Scientist: The target is cob(I)yrinic acid a,c-diamide adenosyltransferase from a Chloroflexota bacterium, or possibly one domain of it. Its sequence is: MAIAGQTLVFYGDGKGKTSAAFGVALRAVGRGWKVLMIQYTKMGEWPKGEPMGEINGAKRLAPDFEVISTGIGFVNIFGDTYTLDEHRAAAQKGLELYKERAASGEYNLIILDEAIGAVSQGQWDLEQLLDIIRQKPRELNLLITGHDDEKKFIDQIVAVVDLATEMRKVKHPFDEGHQARKGLDY

The starting binder is a 93-residue, three-helix minibinder: MTLRELLLDRRDRILARLSPKNRAIFSRMFDQIFDDFFDARDEYVDLFGPDANYADFADDDSAEGRERRRLYRETTDNFYQLDALMNYFAYRR

Folding the sequences together gives this model.
């Protein structure tokens, strides 16, 4: 019988959750795994055509590491903004994408990046996320990231996963009025 | 709602939750980055329109192409700064 997959959660208000998830993906690909990252509430190519640094890095691991962004972002910064209904629709399409890709059996690991944020921002119901964890295919490994503002529901997620790591803010350059740095932060 | 209105509305919601110390830091950083973003963004849109598919001008080494890339990068770098700042302070006191 094949080994049961595990569910991991990286949460908290500190920097590093998505970066740690990319690190897990890198290790998994290095072991011959097929990895899918689905990003929620983010634009993967923001701005259009010049993606964030980590997305460029992920492309070097294609086709074994695939990244799909299901959010339409907050706005088109050169043009029109999107409505709240459009954001909810995109988030719900991302949930359906997960169900389809998980059922395919093609992936050893699926990463739901910022799925906790999708719940926190009202784009998903908490029960939708809990059902994903409870009903995942037995052999599929699942990694969920995000921040639960004021820890309203994170304990319920922790109760149903195999590993939980909290990234807590201890010190950050923004507290001293210093800007983010290209290459390090984006 | 315009992008400007959206960003200012979010700024105000963040400010309402912050301590006096963090309010001062956030407000100063936000105002400077916000102004820099819109200066570059509005100039870009004035010159090139709102279509910003980077692949269309990534390799254009003419003076116009270089200026387009400069304004594009200035706009997007400042927006990243603004978004990161807002996300960081949204959950602080």
């Amino acid at each position: 019988m094949a080994i049961a997959g595990q569910t991991l959660v990286f949460y908290g208000d500190g920097k590093g959750k998505t970066s740690a998830a990319f690190g897990v993906a890198l290790r998994a690909v290095g072991r011959g795994w097929k990895v899918l990252m689905i990003q929620y509430t983010k634009m993967g190519e923001w701005p259009k055509g010049e993606p964030m640094g980590e997305i460029n890095g992920a492309k070097r691991l294609a086709p074994d590491f695939e990244v799909i962004s299901t959010g339409i972002g907050f706005v088109n910064i050169f043009g029109d903004t999107y409505t709240l209904d459009e954001h909810r629709a995109a988030a719900q399409k991302g949930l359906e994408l997960y169900k389809e890709r998980a059922a395919s059996g093609e992936y050893n690991l699926i990463i739901l990046d910022e799925a906790i944020g999708a719940v926190s921002q009202g784009q998903w119901d908490l029960e939708q996320l809990l059902d994903i964890i409870r009903q995942k295919p037995r052999e599929l490994n699942l990694l969920i990231t995000g921040h639960d503002d004021e820890k309203k529901f994170i304990d319920q997620i922790v109760a149903v996963v195999d590993l939980a790591t909290e990234m807590r803010k201890v010190k950050h350059p923004f507290d001293e009025g210093h800007q983010a740095r290209k290459g390090l932060d984006y | 709602m315009t992008l400007r209105e959206l960003l200012l509305d979010r700024r105000d919601r963040i400010l309402a939750r912050l301590s006096p110390k963090n309010r001062a830091i956030f407000s100063r950083m936000f105002d400077q980055i916000f102004d820099d973003f819109f200066d570059a963004r509005d100039e870009y849109v004035d010159l090139f329109g709102p279509d910003a598919n980077y692949a269309d001008f990534a390799d254009d080494d003419s003076a116009e192409g270089r200026e387009r890339r400069r304004l594009y990068r200035e706009t997007t770098d400042n927006f990243y700064q603004l978004d990161a700042l807002m996300n960081y302070f949204a959950y602080r006191r």

Where does it sit?

Colleague: Mostly on target loops, including those around W46, I77 and Y186, and against a short helix carrying F174. All structures and outcomes here are computed, not measured.

Scientist: The starting design is our reference. What about Y54H, at a binder loop residue touching target G49 and E50?

Colleague: Little change is expected. Histidine keeps only the G49 contact, so the tyrosine seems dispensable.

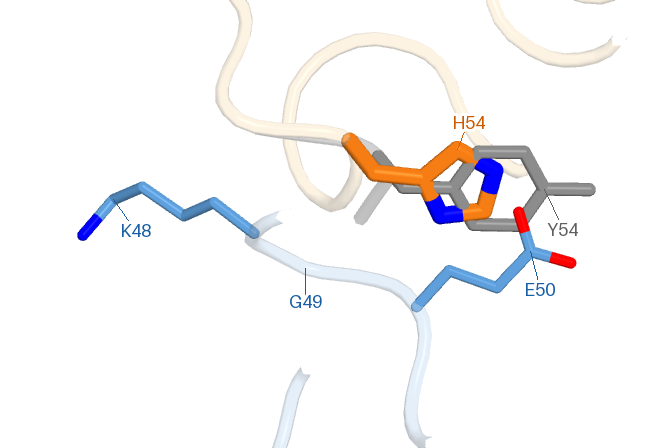
Y54H near target K48, G49 and E50, with the old side chain gray, the new one orange and target residues blue. In every panel, a dashed line is a polar contact in that particular model; only those that persist from model to model count as bonds in the text.

Scientist: And F79Y with L85N? In helix 3, F79 meets target W46 and I77, and L85 meets target F174.

Colleague: That pair is expected to hurt. The variant has no reliable placement on the target. Both swaps add polarity at hydrophobic contacts, and either could be responsible.

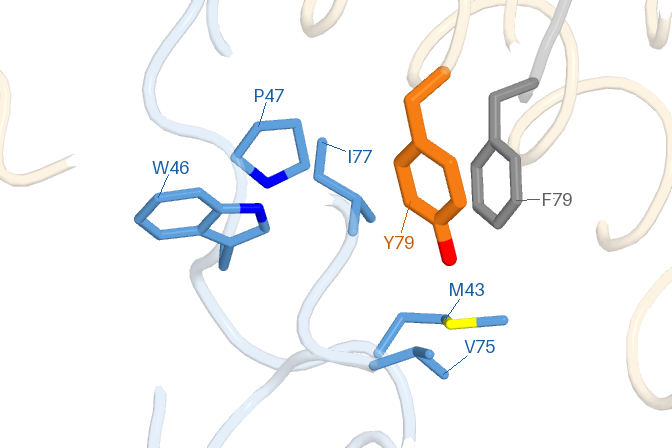
F79Y with target M43, W46, P47, V75 and I77.

Scientist: Y72F removes the hydroxyl from a helix 3 ring lying against target F78.

Colleague: It should make little difference. Phenylalanine keeps F78 and adds target P47, suggesting the hydroxyl is unnecessary.

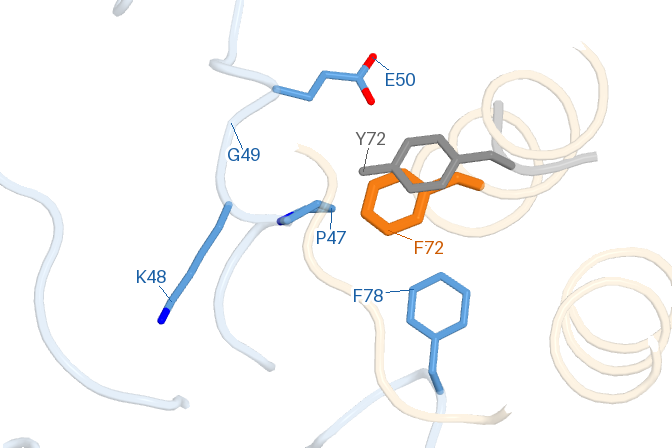
Y72F with target P47, K48, E50 and F78.

Scientist: What of F37S, where helix 2 rests on target I77?

Colleague: The prediction is about level. Serine loses the contact, but new ones, including a hydrogen bond from binder R41 to target F78's backbone, may compensate.

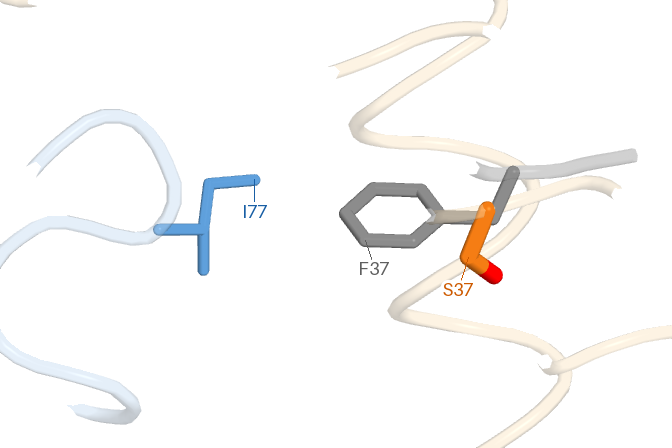
F37S beside target I77.

Scientist: Take D77S with F89L, both in helix 3. D77 forms a salt bridge with target K182 and touches Y186, while F89 contacts target F174.

Colleague: Together they are expected to hurt, leaving the binder's position uncertain. Losing the charge pair or the aromatic contact could explain it.

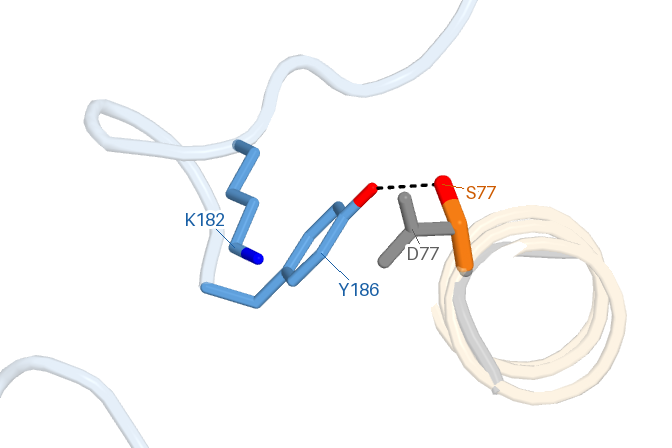
D77S near target K182 and Y186.

Scientist: R28S shortens a helix 2 residue that only grazes target G177.

Colleague: No real effect is expected. Serine makes no lasting contact, but there was little to lose.

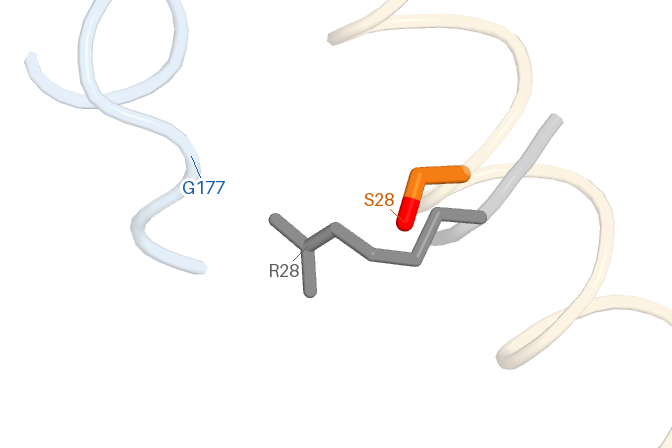
R28S near target G177.

Scientist: How about Y80P with R92Q? Y80, in helix 3, touches target M52, A180, D185 and Y186. R92, in the tail, pairs with target D13 but sits near positively charged K169.

Colleague: The variant is expected to roughly match the reference. Proline meets target W46 and Y186, and glutamine just brushes D149. Proline usually strains a helix, though binder F26 newly reaching target F174 and D175 may offset the losses.

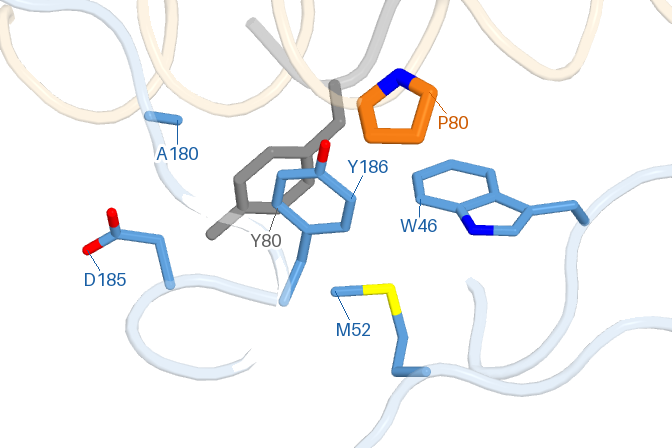
Y80P with target W46, M52, A180, D185 and Y186.

Scientist: And Y44M, at a helix 2 contact with target F78?

Colleague: Essentially neutral in the prediction. Methionine also lies against F78, so a ring seems optional.

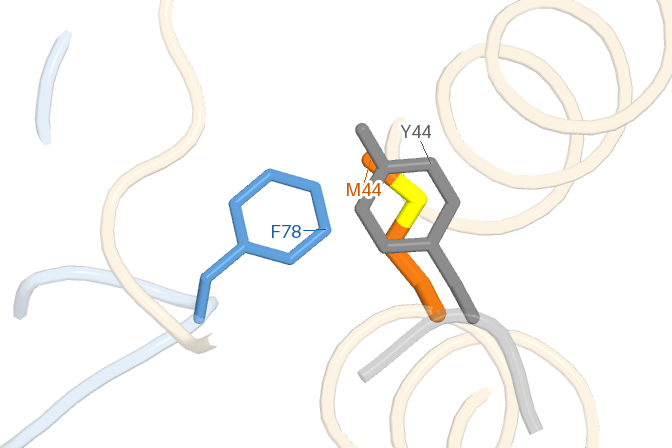
Y44M beside target F78.

Scientist: What does F89I do, replacing the ring against target F174?

Colleague: It is expected to neither help nor hurt. Isoleucine keeps the contact, while the binder shifts and brings its N22 and F26 onto F174. An aliphatic side chain can apparently serve here.

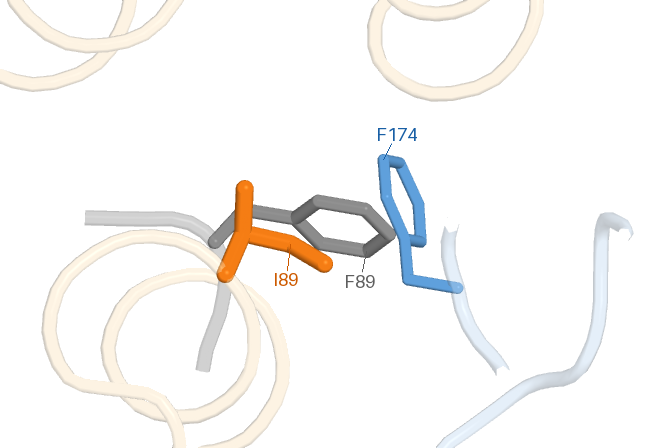
F89I near target F174, with the old binder laid onto the new pose.

Scientist: D83E and A84E both lie in helix 3. D83 has no persistent contact, and A84 touches target F174.

Colleague: Again the expected change is negligible. E83 reaches target F74, and E84 keeps F174 while pairing with target K15. The salt bridge from binder R92 to target D13 disappears, perhaps cancelling any gain.

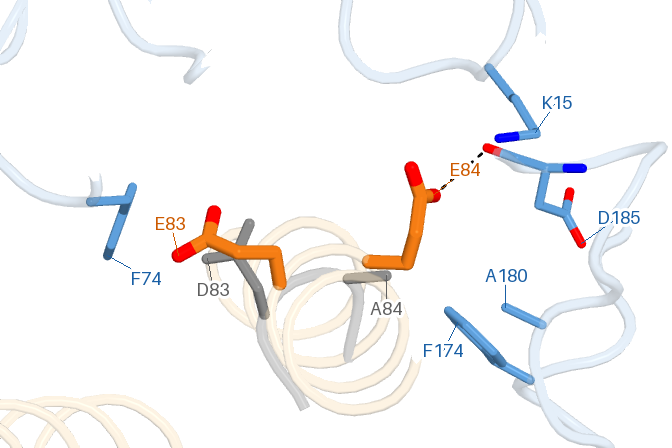
A84E and D83E with target K15, F74, F174, A180 and D185.

Scientist: R93S alters the binder's C-terminal residue, which skims target E150.

Colleague: That should leave things as they are. The contact goes, but it was marginal. The starting design remains the reference.

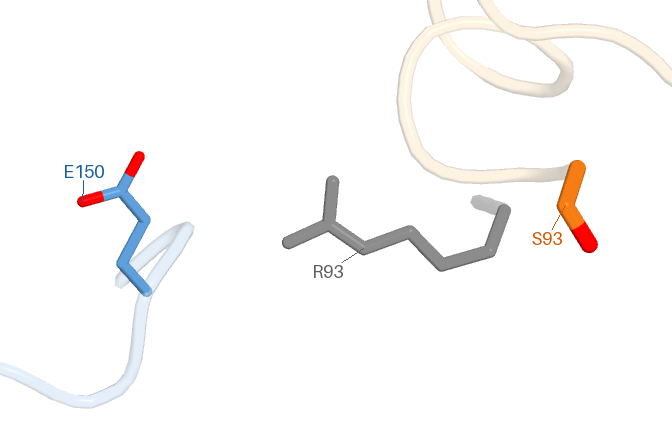
R93S near target E150.

Scientist: Consider Y44L with Y91I. Y44 touches target F78, and Y91, ending helix 3, touches target H147 and D149.

Colleague: This pair is expected to help, and becomes the reference. Leucine keeps F78, while isoleucine keeps H147 and trades D149 for D13. Compact hydrophobic side chains may fit better, though neither swap can be credited alone.

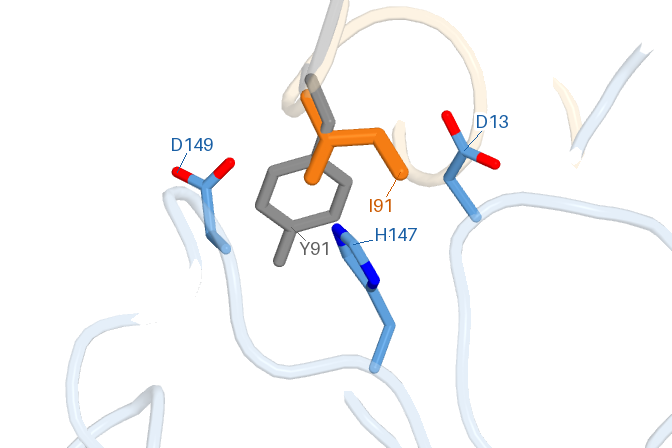
Y91I with target D13, H147 and D149.

Scientist: On that background, Y54E with T75V? Y54 still touches target G49 and E50, and helix 3's T75 grazes target I77.

Colleague: They are expected to help too, so both carry forward. Glutamate keeps G49 and hydrogen-bonds to E50's backbone. Valine brushes I77 and F78, and binder F79 gains target M43. The new bond or the less polar surface could be the reason.

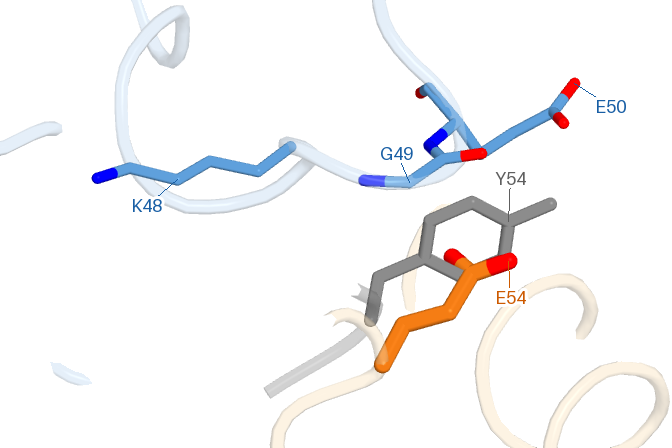
Y54E with target K48, G49 and E50.

Scientist: What about L44Y with V75A? Binder L44 rests on target F78, and binder V75 lightly touches I77 and F78.

Colleague: We expect that to hurt, so the reference stands. Both new residues contact F78, but binder M1, L3 and L6 lose target T81. The changed bulk may tilt the binder, though the swaps cannot be separated.

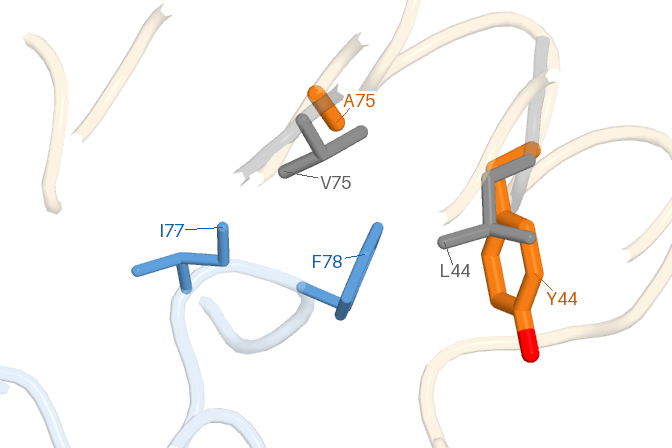
V75A and L44Y near target I77 and F78.

Scientist: R13Q changes a helix 1 residue with no stable target contact.

Colleague: It is expected to help, and joins the reference. Glutamine makes no stable contact either, although binder Y72 and T76 now meet target E50. The contacts offer no direct explanation.

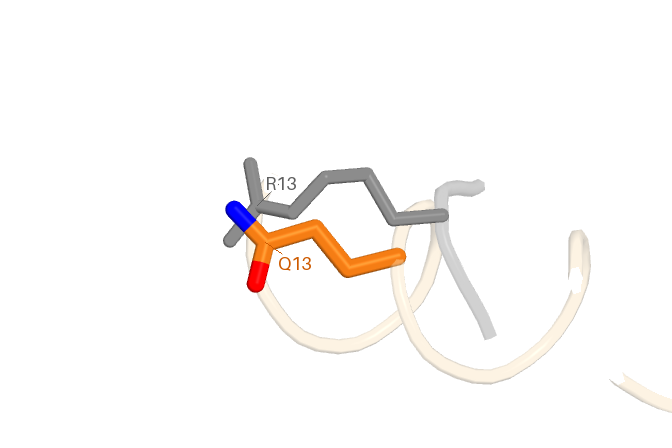
R13Q, with no target residue close enough to be drawn.

Scientist: And A84L, enlarging the helix 3 alanine against target F174?

Colleague: This swap is expected to help and is kept. Leucine spans F174, D185 and Y186, probably filling space that alanine leaves open. Glutamate, tried alongside D83E, gives no such gain, so hydrophobic bulk may be what counts.

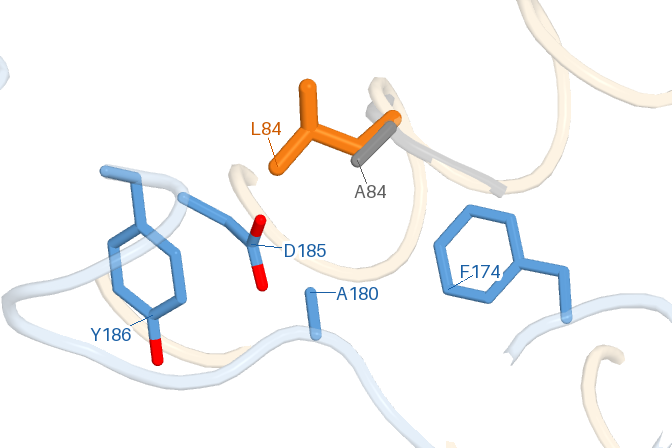
A84L with target F174, A180, D185 and Y186.

Scientist: What happens with L6P and F89N? L6, in helix 1, touches target F74 and T81, and F89 still meets target F174.

Colleague: They are expected to hurt badly. Proline retains both contacts, but asparagine leaves F174, binder F79 loses target F74, and binder R92 loses its bonds to target D13. Helix distortion, the lost hydrophobic contact, or both may be responsible.

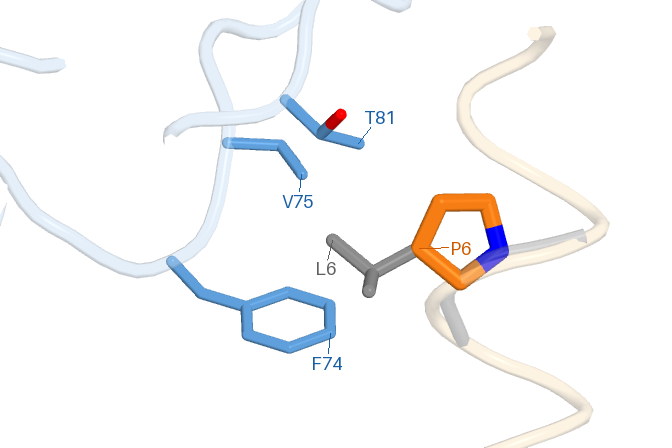
L6P near target F74, V75 and T81.

Scientist: Which design is best overall?

Colleague: The one carrying R13Q, Y44L, Y54E, T75V, A84L and Y91I. It is predicted to be far better than the start, with a confidently modelled interface. Its sequence is: MTLRELLLDRRDQILARLSPKNRAIFSRMFDQIFDDFFDARDELVDLFGPDANEADFADDDSAEGRERRRLYREVTDNFYQLDLLMNYFAIRR

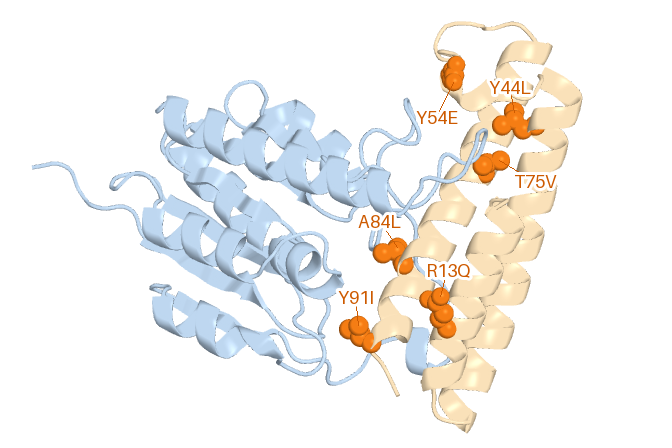
The final complex, with the target pale blue, the binder pale orange and side chains differing from the start as orange spheres.

Scientist: So what does this target want from a binder?

Colleague: The predictions favor hydrophobic cover on two patches. Around target F174, that means binder M29, L85, Y88 and F89, with leucine at 84 extending to Y186. Target F74 through F78 take binder L3, L6, L44, V45 and F79, which also reaches target W46. Leucine at 44, isoleucine at 91, glutamate at 54 and valine at 75 are favored, on evidence from paired swaps, and glutamine at 13 for unclear reasons.

Salt bridges join binder D77 to target K182, binder R17 to target D149 and binder R92 to target D13, though the last can be lost without an evident penalty. Binder positions 28, 37 and 93 tolerate serine.

The predictions argue against added polarity at binder 79, 85 and 89, proline at 6, removing the charge at 77, and combining tyrosine at 44 with alanine at 75. Each warning rests on a double swap, so the individual culprits remain uncertain.